Designing a nanobody against a bacterial ATPase

The target is a bacterial ATPase, or possibly one domain of it: MEKIYIIGDIHTVSVFRLSGVEGVVSTADNALSKLEEIIVKRDAGIVLMTNDLAADLQARIREINLSMPSPVVIEIPAIDDTGGFRKSAMNYISEALGISL

The starting nanobody, with residues numbered sequentially rather than by an antibody scheme: QVQLQESGGGLVQAGGSLRLSCAASGSISNIILMGWYRQAPGKLRELVAAILGAGPTSYADSVKGRFTISRDNAKNTVYLQMNSLKAEDTAVYYCNARVRRGSGLGSYWGQGTQVTVSS

The two are predicted to dock like this:
């Protein structure tokens, strides 16, 4: 059974803490190494990665997505990227995943 | 269980367009991601496009600017609009859904629809 990972800042990862998504707190400096650690584990079905951390990793993300059926790496906005008008963590999760929780 | 039914494949001339559809049925409430993969004879299955919910997308470099994935959540259907088709787009196209099962994901596949691009 595959897992969902989220690579993001502490605020974004904290929103996913109780949702059954594996949180990986990262900064721009170590985002590549965190992504590679997940790939090597070979248990990821989906890797969510915030846009700010993915900005310099586009070629690697596309390579991962092309090379195998899993994982699919998808960029999402960080919780703070919504301009602070988000009303709740649940609204953020619903919009980021596109589902009702 | 989730059942996926693809439609919209066929024969088309290079430069033409097709729109693929994939309707999901069954236990569909926890579909996190839907996507399209393709497999040409003698090649591995490769991701073409994926959509997370109704928002974030990912595309293979070979189809960027030509293909668009979209999702109609009211119909539980994902679409792939394929424009400016090339001979190298010839493949069986498979719909995929990633469905949340507790803390993990299940993966479901359609039976595939053939797309053939003639020169």
């Amino acid at each position: 059974m595959e897992k969902i990972y989220i690579i993001g800042d502490i605020h974004t990862v904290s929103v996913f803490r109780l949702s059954g998504v594996e949180g990986v707190v990262s900064t721009a400096d170590n985002a590549l190494s965190k992504l590679e650690e997940i790939i090597v584990k070979r248990d990821a079905g989906i890797v969510l990665m915030t846009n700010d951390l993915a900005a310099d990793l586009q070629a690697r993300i596309r390579e991962i997505n092309l090379s195998m059926p899993s994982p699919v790496v998808i960029e999402i906005p960080a919780i703070d990227d919504t301009g602070g008008f988000r009303k709740s963590a649940m609204n953020y999760i619903s919009e980021a995943l596109g589902i009702s929780l | 269980q989730v059942q996926l039914q693809e439609s919209g494949g066929g024969l088309v001339q290079a430069g033409g367009s097709l729109r693929l559809s994939c309707a999901a049925s069954g236990s569909i409430s926890n579909i996190i991601l839907m996507g399209w993969y393709r497999q040409a004879p003698g090649k591995l299955r490769e991701l073409v496009a994926a959509i997370l919910g109704a928002g974030p997308t990912s595309y293979a470099d070979s189809v960027k600017g030509r293909f668009t994935i979209s999702r109609d959540n009211a119909k539980n259907t994902v679409y792939l609009q394929m424009n400016s088709l090339k001979a190298e787009d010839t493949a069986v196209y498979y719909c995929n859904a990633r469905v949340r099962r507790g803390s993990g994901l299940g993966s479901y596949w359609g039976q595939g629809t053939q797309v053939t691009v003639s020169s």

However plausible they look, all structures and binding effects here are computed predictions, not measurements.

1. Problem: With the starting nanobody as the template, is the target predicted to be bound less tightly after L105→Y? Solution: Yes, far less tightly. In CDR3, L105 lies against target E2, I4, G45 and I46 and forms a backbone hydrogen bond with E2. With tyrosine, no reliable binding arrangement emerges, perhaps because the ring cannot fit where the branched leucine does. The template keeps L105.

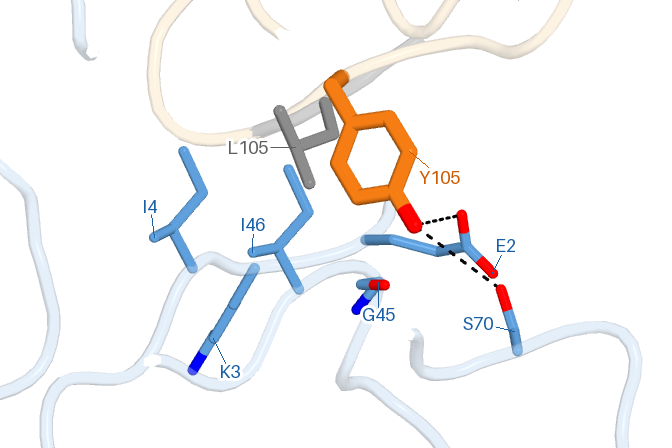
L105→Y near target E2, I4, G45 and I46, with the old side chain gray, the new one orange and target residues blue. Here and below, any dashes link polar atoms that lie close in one sampled model; the text counts only contacts that most of the models share.

2. Problem: Should I expect P56→M to boost binding? Solution: No, expect essentially no change. P56 in CDR2 only grazes target I74, E75 and I76, whereas methionine settles against I76, Y92 and I93. Among other shifts, binder R98 loses its salt bridge to target E2, so gains and losses may cancel. The mutation is not kept.

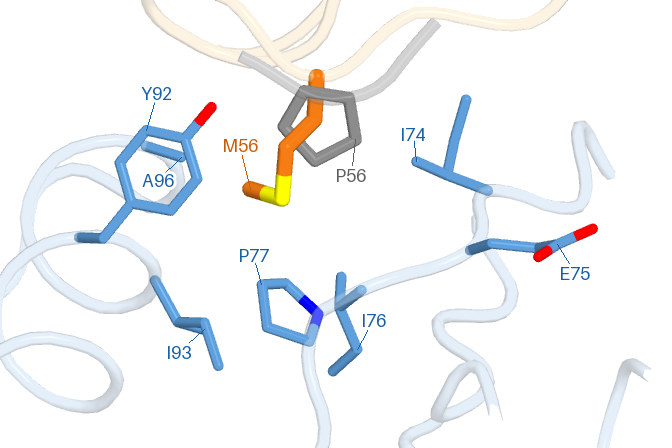
P56→M with target I74, E75, I76, Y92 and I93.

3. Problem: In the computational model, does R98→K + R100→K tighten or loosen the complex? Solution: Neither; it is about the same, and the template stands. At CDR3 position 98, lysine retains the salt bridge to target E2 and the contact with I46, but drops arginine's hydrogen bonds to S70 and the G45 and P69 backbone. Binder K100 trades a hydrogen bond to the target S19 backbone for contact with I99. These hydrogen bonds seem replaceable.

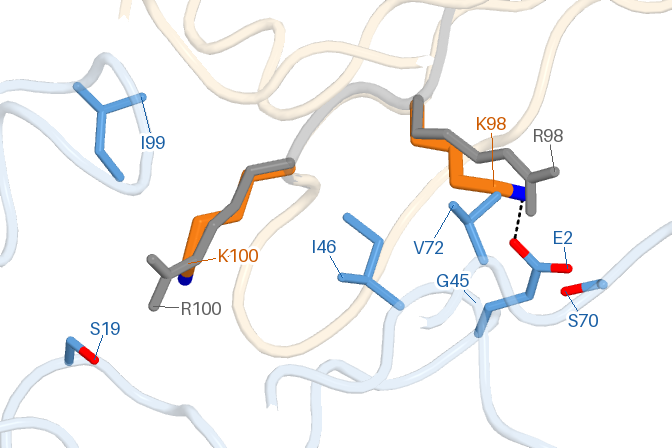
R98→K + R100→K with target E2, S19, I46, S70 and I99.

4. Problem: Is the I31→L + L105→F variant predicted to be a weaker or stronger partner for the target? Solution: Much weaker, it appears, and it is set aside. The nanobody finds no dependable placement. I31 in CDR1 had no lasting contact, while L105 was nestled against target I4 and I46. Suspicion falls on the new ring, though this pair cannot separate the two effects.

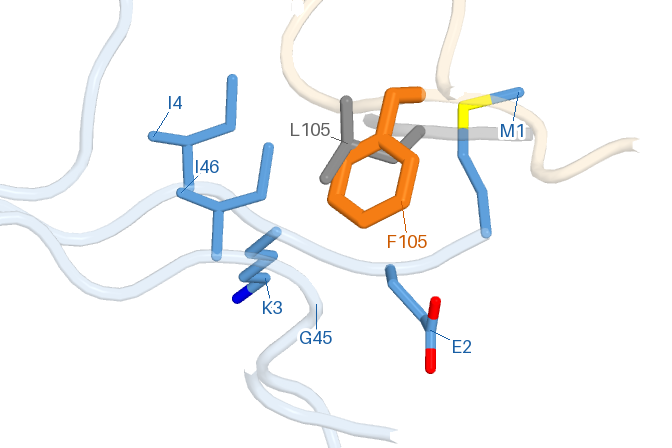
L105→F with target E2, I4, G45 and I46.

5. Problem: How would you describe the predicted impact of A54→T + R98→E on binding? Solution: Strongly negative, most likely, so neither is kept. No convincing complex forms. Glutamate puts a negative charge where binder R98 paired with target E2, which could cause repulsion. The larger threonine in CDR2, where A54 just brushed target G98, may also contribute.

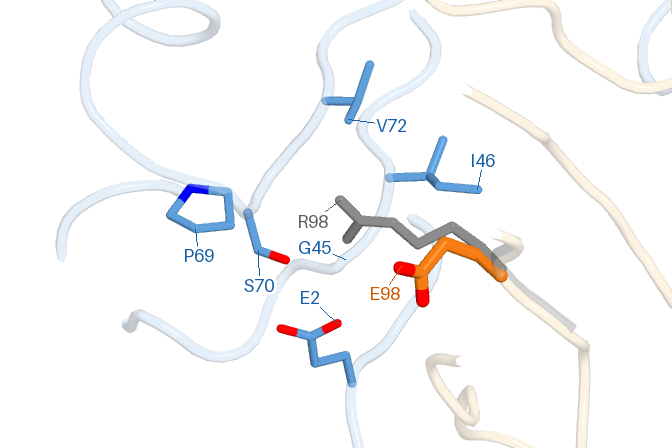
R98→E laid onto the template's pose, with target E2, G45, I46 and S70.

6. Problem: Will the modelled target be bound less tightly after R98→W? Solution: No, about equally tightly, and the template is unchanged. Tryptophan gives up arginine's salt bridge and hydrogen bonds but lies across target E2, G45, I46 and S70. Binder R100 also gains a hydrogen bond to the target L97 backbone. Broad surface contact can apparently stand in for positive charge here.

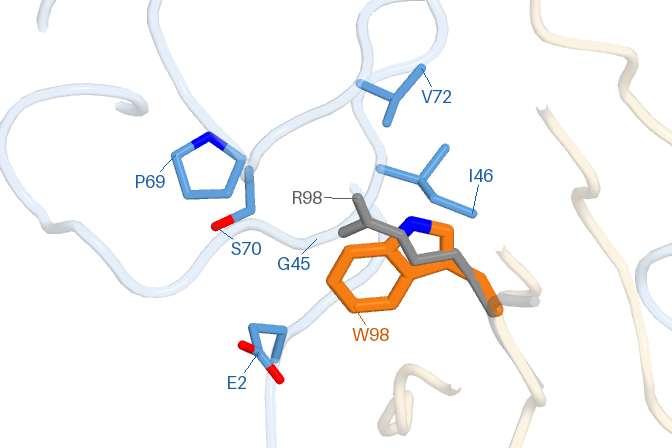
R98→W with target E2, G45, I46 and S70.

7. Problem: Should I expect P56→G to boost binding? Solution: No, expect a steep decline, so proline stays. The light contact with target I74, E75 and I76 disappears, as does the hydrogen bond from nearby binder S58 to target N65. Since methionine was tolerated, the ring itself is not essential; glycine's unusual flexibility may instead unsettle CDR2.

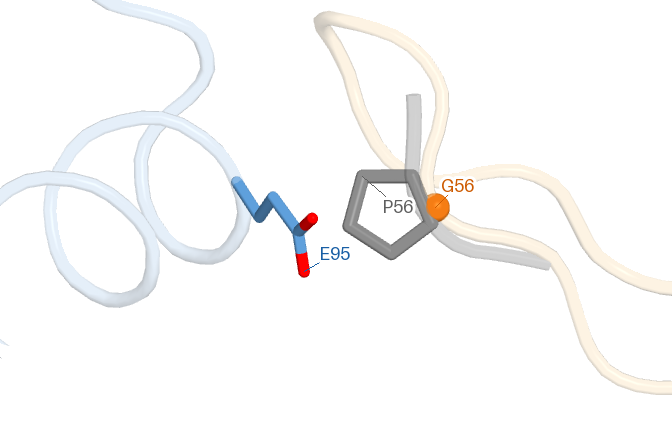
P56→G with target E95, the old binder laid onto the new pose.

8. Problem: In the computational model, does L52→G + P56→I tighten or loosen the complex? Solution: It loosens the complex greatly, leaving no well-defined binding mode, and is discarded. L52 in CDR2 rested on target L48, A96 and L97, a nonpolar patch that glycine has no side chain to cover. That is a plausible cause, but the isoleucine replacing the lightly engaged P56 may share responsibility.

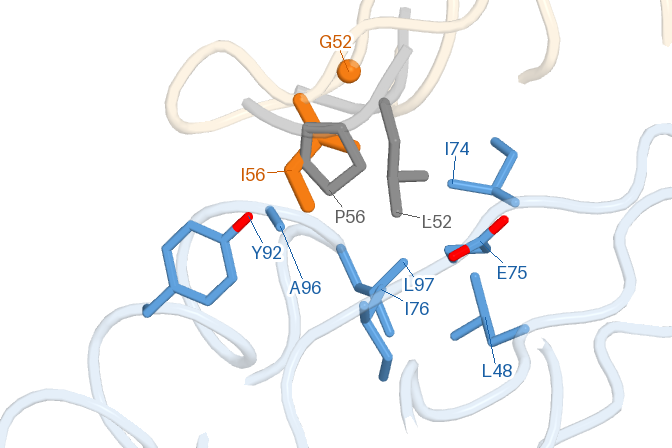
L52→G + P56→I with target L48, I74, I76, A96 and L97.

9. Problem: Is the L105→F variant predicted to be a weaker or stronger partner? Solution: Far weaker, it appears, and L105 remains. Leucine's fit against target E2, I4, G45 and I46 again gives way to an uncertain placement. Phenylalanine alone is thus enough to account for design 4. Because it behaves like tyrosine, the likely obstacle is the ring rather than the hydroxyl.

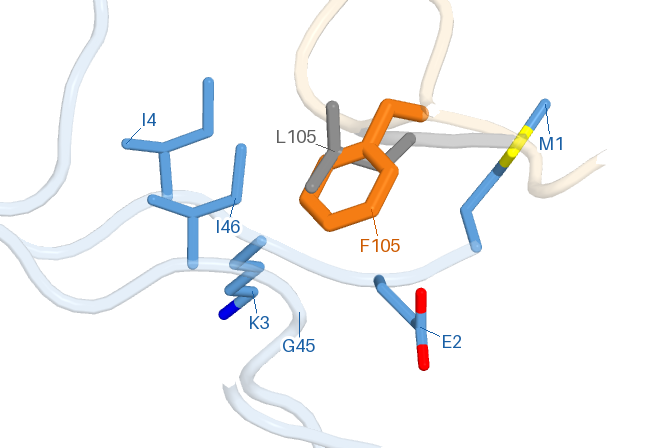
L105→F with target E2, I4, G45 and I46.

10. Problem: What is the predicted impact of I32→Y + R98→S on binding? Solution: Strongly negative, most likely, and both are dropped. I32 in CDR1 and R98 in CDR3 both touched target I46; the variant has no trustworthy docked position. Tyrosine may crowd this spot, and serine may be too short to cover it, but their effects cannot be told apart.

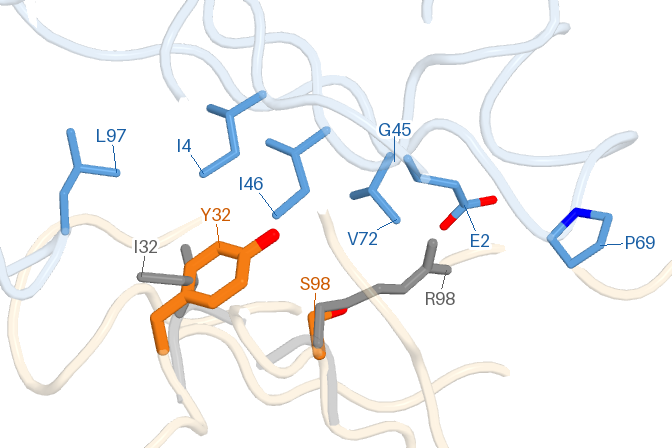
I32→Y + R98→S with target E2, I4, G45, I46 and L97.

11. Problem: Is the target predicted to be bound less tightly after L33→V + P56→S? Solution: Yes, less tightly, so the template holds. In CDR1, L33 spans target I46, V72 and I74, whereas the shorter valine misses V72. Binder S56 skims the same residues as proline, and binder R98 gains contact with target V72 but loses its E2 salt bridge. Thinner packing or a looser CDR2 could be responsible.

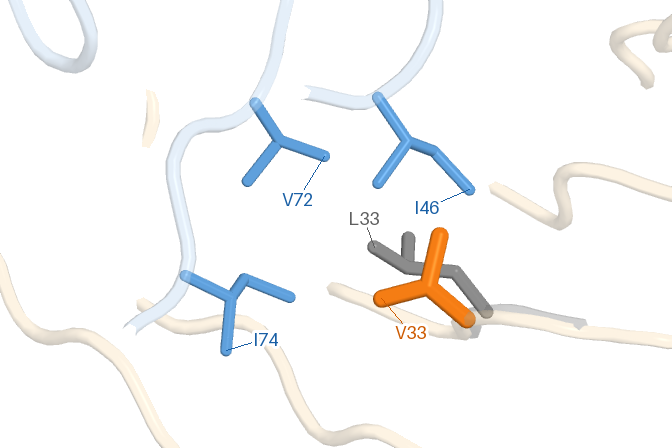
L33→V with target I46, V72 and I74.

12. Problem: Should I expect A54→G to boost binding? Solution: No, expect about the same result. A faint contact with target G98 becomes equally faint contact with Y92 and A96. The alanine methyl group seems to contribute little in this template, which stays as it is.

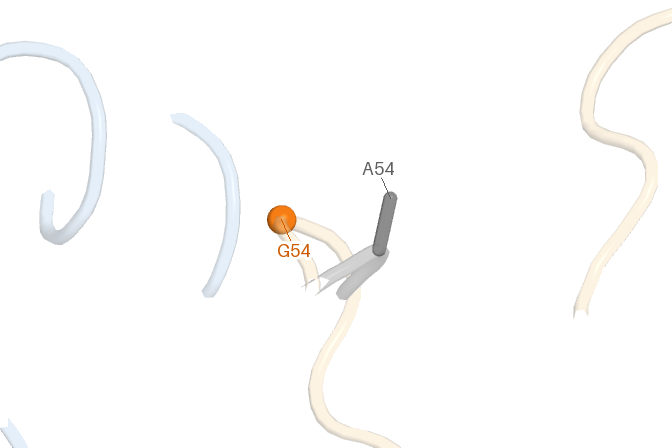
A54→G, with no target residue close enough to be drawn.

13. Problem: In the computational model, does R100→W tighten or loosen the complex? Solution: It tightens the complex, and this design becomes the template. Arginine in CDR3 offered a hydrogen bond to the target S19 backbone; tryptophan instead leans on target I4 and L101. Binder N30 also picks up contact with target I99. Covering nonpolar side chains with a broad ring is probably worth more than the lost polar bond.

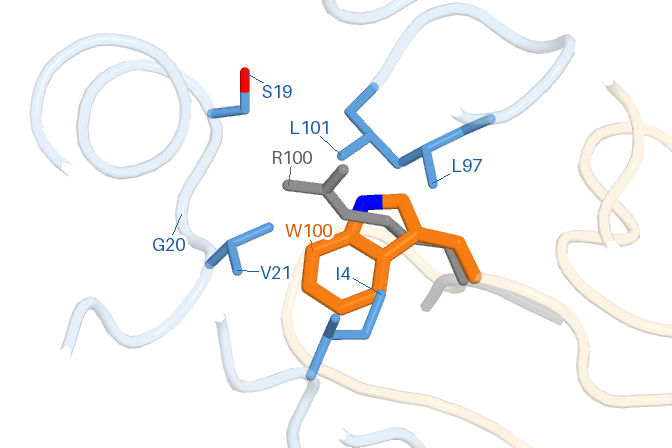
R100→W with target I4, S19, L97 and L101.

14. Problem: Is the I32→L + P56→R variant predicted to be a weaker or stronger partner? Solution: Much weaker, it appears, and it is not adopted. Binder L32 adds target I74 to the existing I46 and I99 contacts, and binder R56 swaps contact with target I76 for a salt bridge to E75. Yet the nanobody shifts: its L33 leaves target I46, its L52 leaves L48, and its Y37 loses a hydrogen bond to the P69 backbone. The salt bridge seemingly cannot offset this, whichever mutation causes the shift.

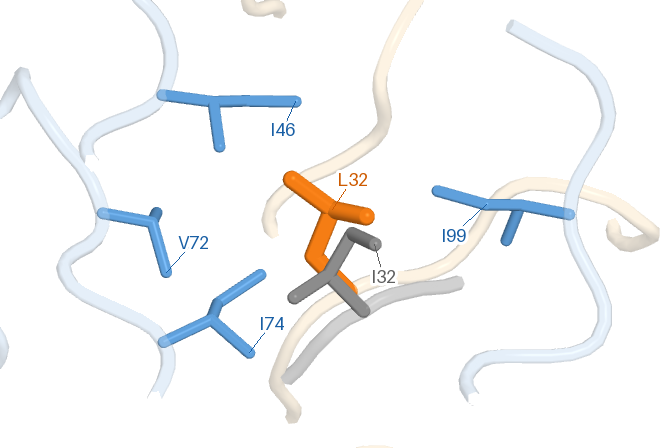
I32→L with target I46, V72, I74 and I99, the old binder laid onto the new pose.

15. Problem: How would you describe the predicted impact of G53→A + G106→E? Solution: Positive, most likely, and both enter the template. In CDR2, A53 preserves glycine's backbone hydrogen bond with target L97 and adds contact with G98. In CDR3, E106 reaches target M1, where glycine had no steady partner. Binder W109 meets target P69, although binder L52 and P56 lose L48 and I76 respectively. Replacing glycines may steady the loops, but neither mutation can be credited alone.

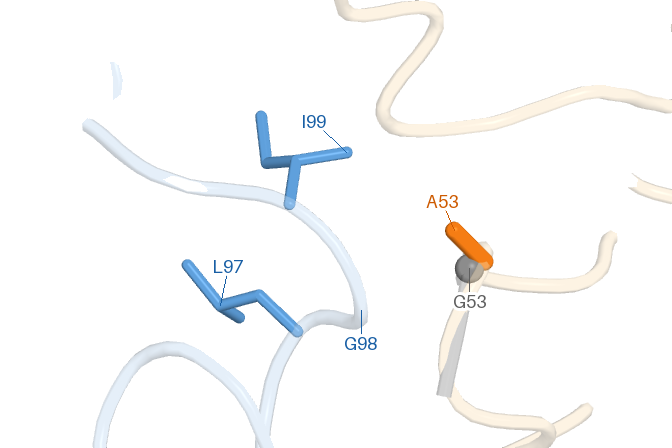
G53→A with target L97, G98 and I99.

16. Problem: Will the modelled target be bound less tightly after S58→N + R98→I? Solution: Yes, far less tightly, with no credible arrangement, so both are rejected. S58 in CDR2 hydrogen-bonded to target N65 and touched I74, while binder R98 bonded to target G45, P69 and S70. Isoleucine lacks the reach of arginine, lysine or tryptophan, and asparagine may not fit serine's place; either could matter.

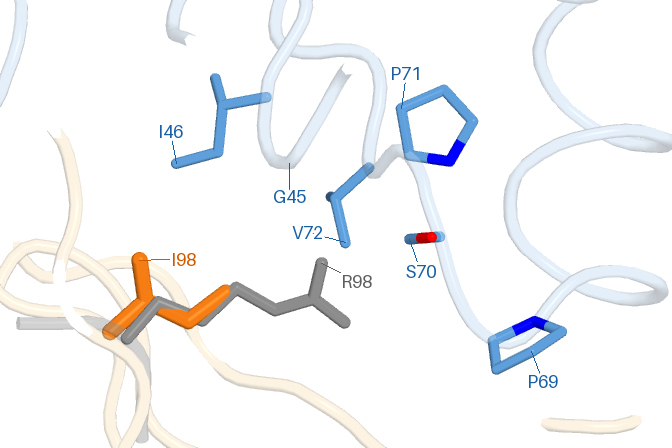
R98→I with target G45, I46, P69 and S70.

17. Problem: Should I expect I32→L + R101→V to boost binding? Solution: Yes, a boost is likely, and this becomes the template. Binder L32 keeps target I46 and I99 and now also reaches I4 and L97. In CDR3, V101 touches target M1 as arginine did, while binder E106 loses that contact. Fuller nonpolar packing is a reasonable explanation, though valine may contribute. Leucine is evidently acceptable here, which points to P56→R or the earlier template as the trouble in design 14.

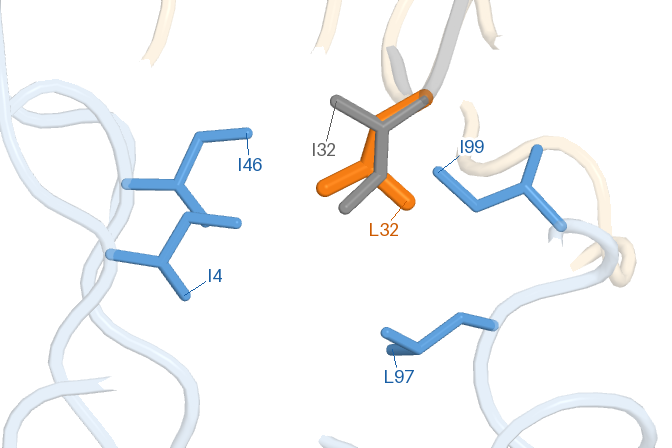
I32→L with target I4, I46, L97 and I99.

18. Problem: In the computational model, does R98→Q + W100→L tighten or loosen the complex? Solution: It loosens the complex greatly, and the template is retained. Binder Q98 keeps the target G45 hydrogen bond and I46 contact but loses the bonds to P69 and S70. Binder L100 still touches target L101 but trades I4 for I99, and binder E106 regains target M1. Both replacements are smaller, so reduced coverage at either position may explain the decline.

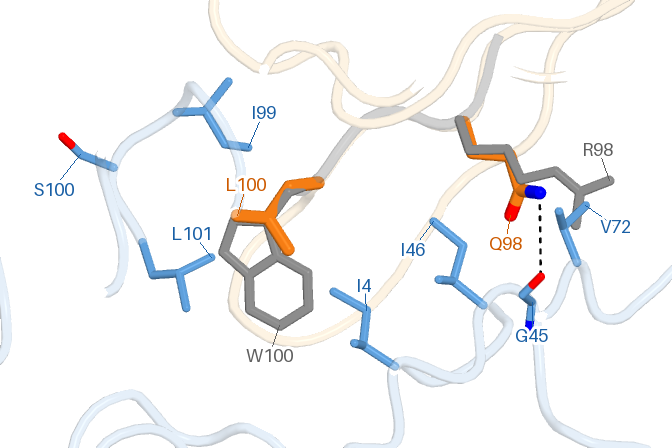
R98→Q + W100→L with target I4, G45, I46, I99 and L101.

The best is design 17, which carries I32→L + G53→A + R100→W + R101→V + G106→E and is predicted to bind far better than the start, with a confidently modelled interface: QVQLQESGGGLVQAGGSLRLSCAASGSISNILLMGWYRQAPGKLRELVAAILAAGPTSYADSVKGRFTISRDNAKNTVYLQMNSLKAEDTAVYYCNARVWVGSGLESYWGQGTQVTVSS

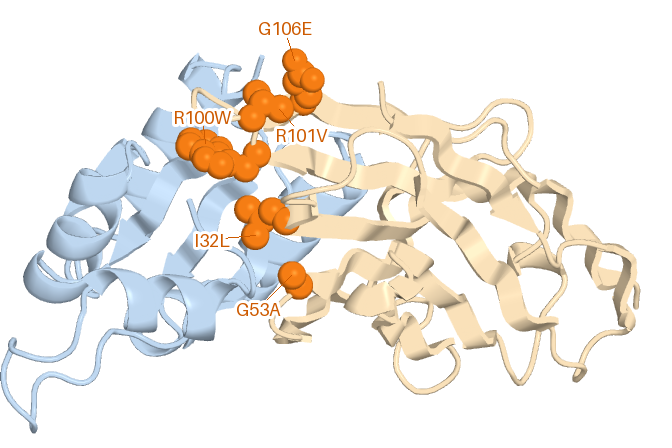
The final complex, with the target pale blue, the binder pale orange and side chains that differ from the start as orange spheres.

The predictions favor a binder that covers the target's nonpolar surface around I4, I46, V72, I74, L97, I99 and L101. Leucines at binder positions 32, 33, 52 and 105 do much of this, with tryptophan at 100 providing the only gain traced to a single mutation. Position 98 appears to need a long or broad side chain against target G45 and I46: arginine and tryptophan serve, as does lysine alongside K100. A53, V101 and E106 arrived in favorable pairs, so their individual worth is uncertain.

The modelled interface also holds polar contacts worth preserving. Backbone hydrogen bonds join binder A53 and A54 to target L97, and binder L105 to target E2. Binder S58 bonds to target N65, framework Y37 bonds to the target P69 backbone, and framework D61 forms a salt bridge with target R62.

The predictions argue most clearly against phenylalanine or tyrosine at binder position 105 and glycine at 56. With less certainty, since these mutations came in pairs, they also disfavor smaller residues at 33 and 52, tyrosine at 32, arginine at 56, and short or acidic side chains at 98.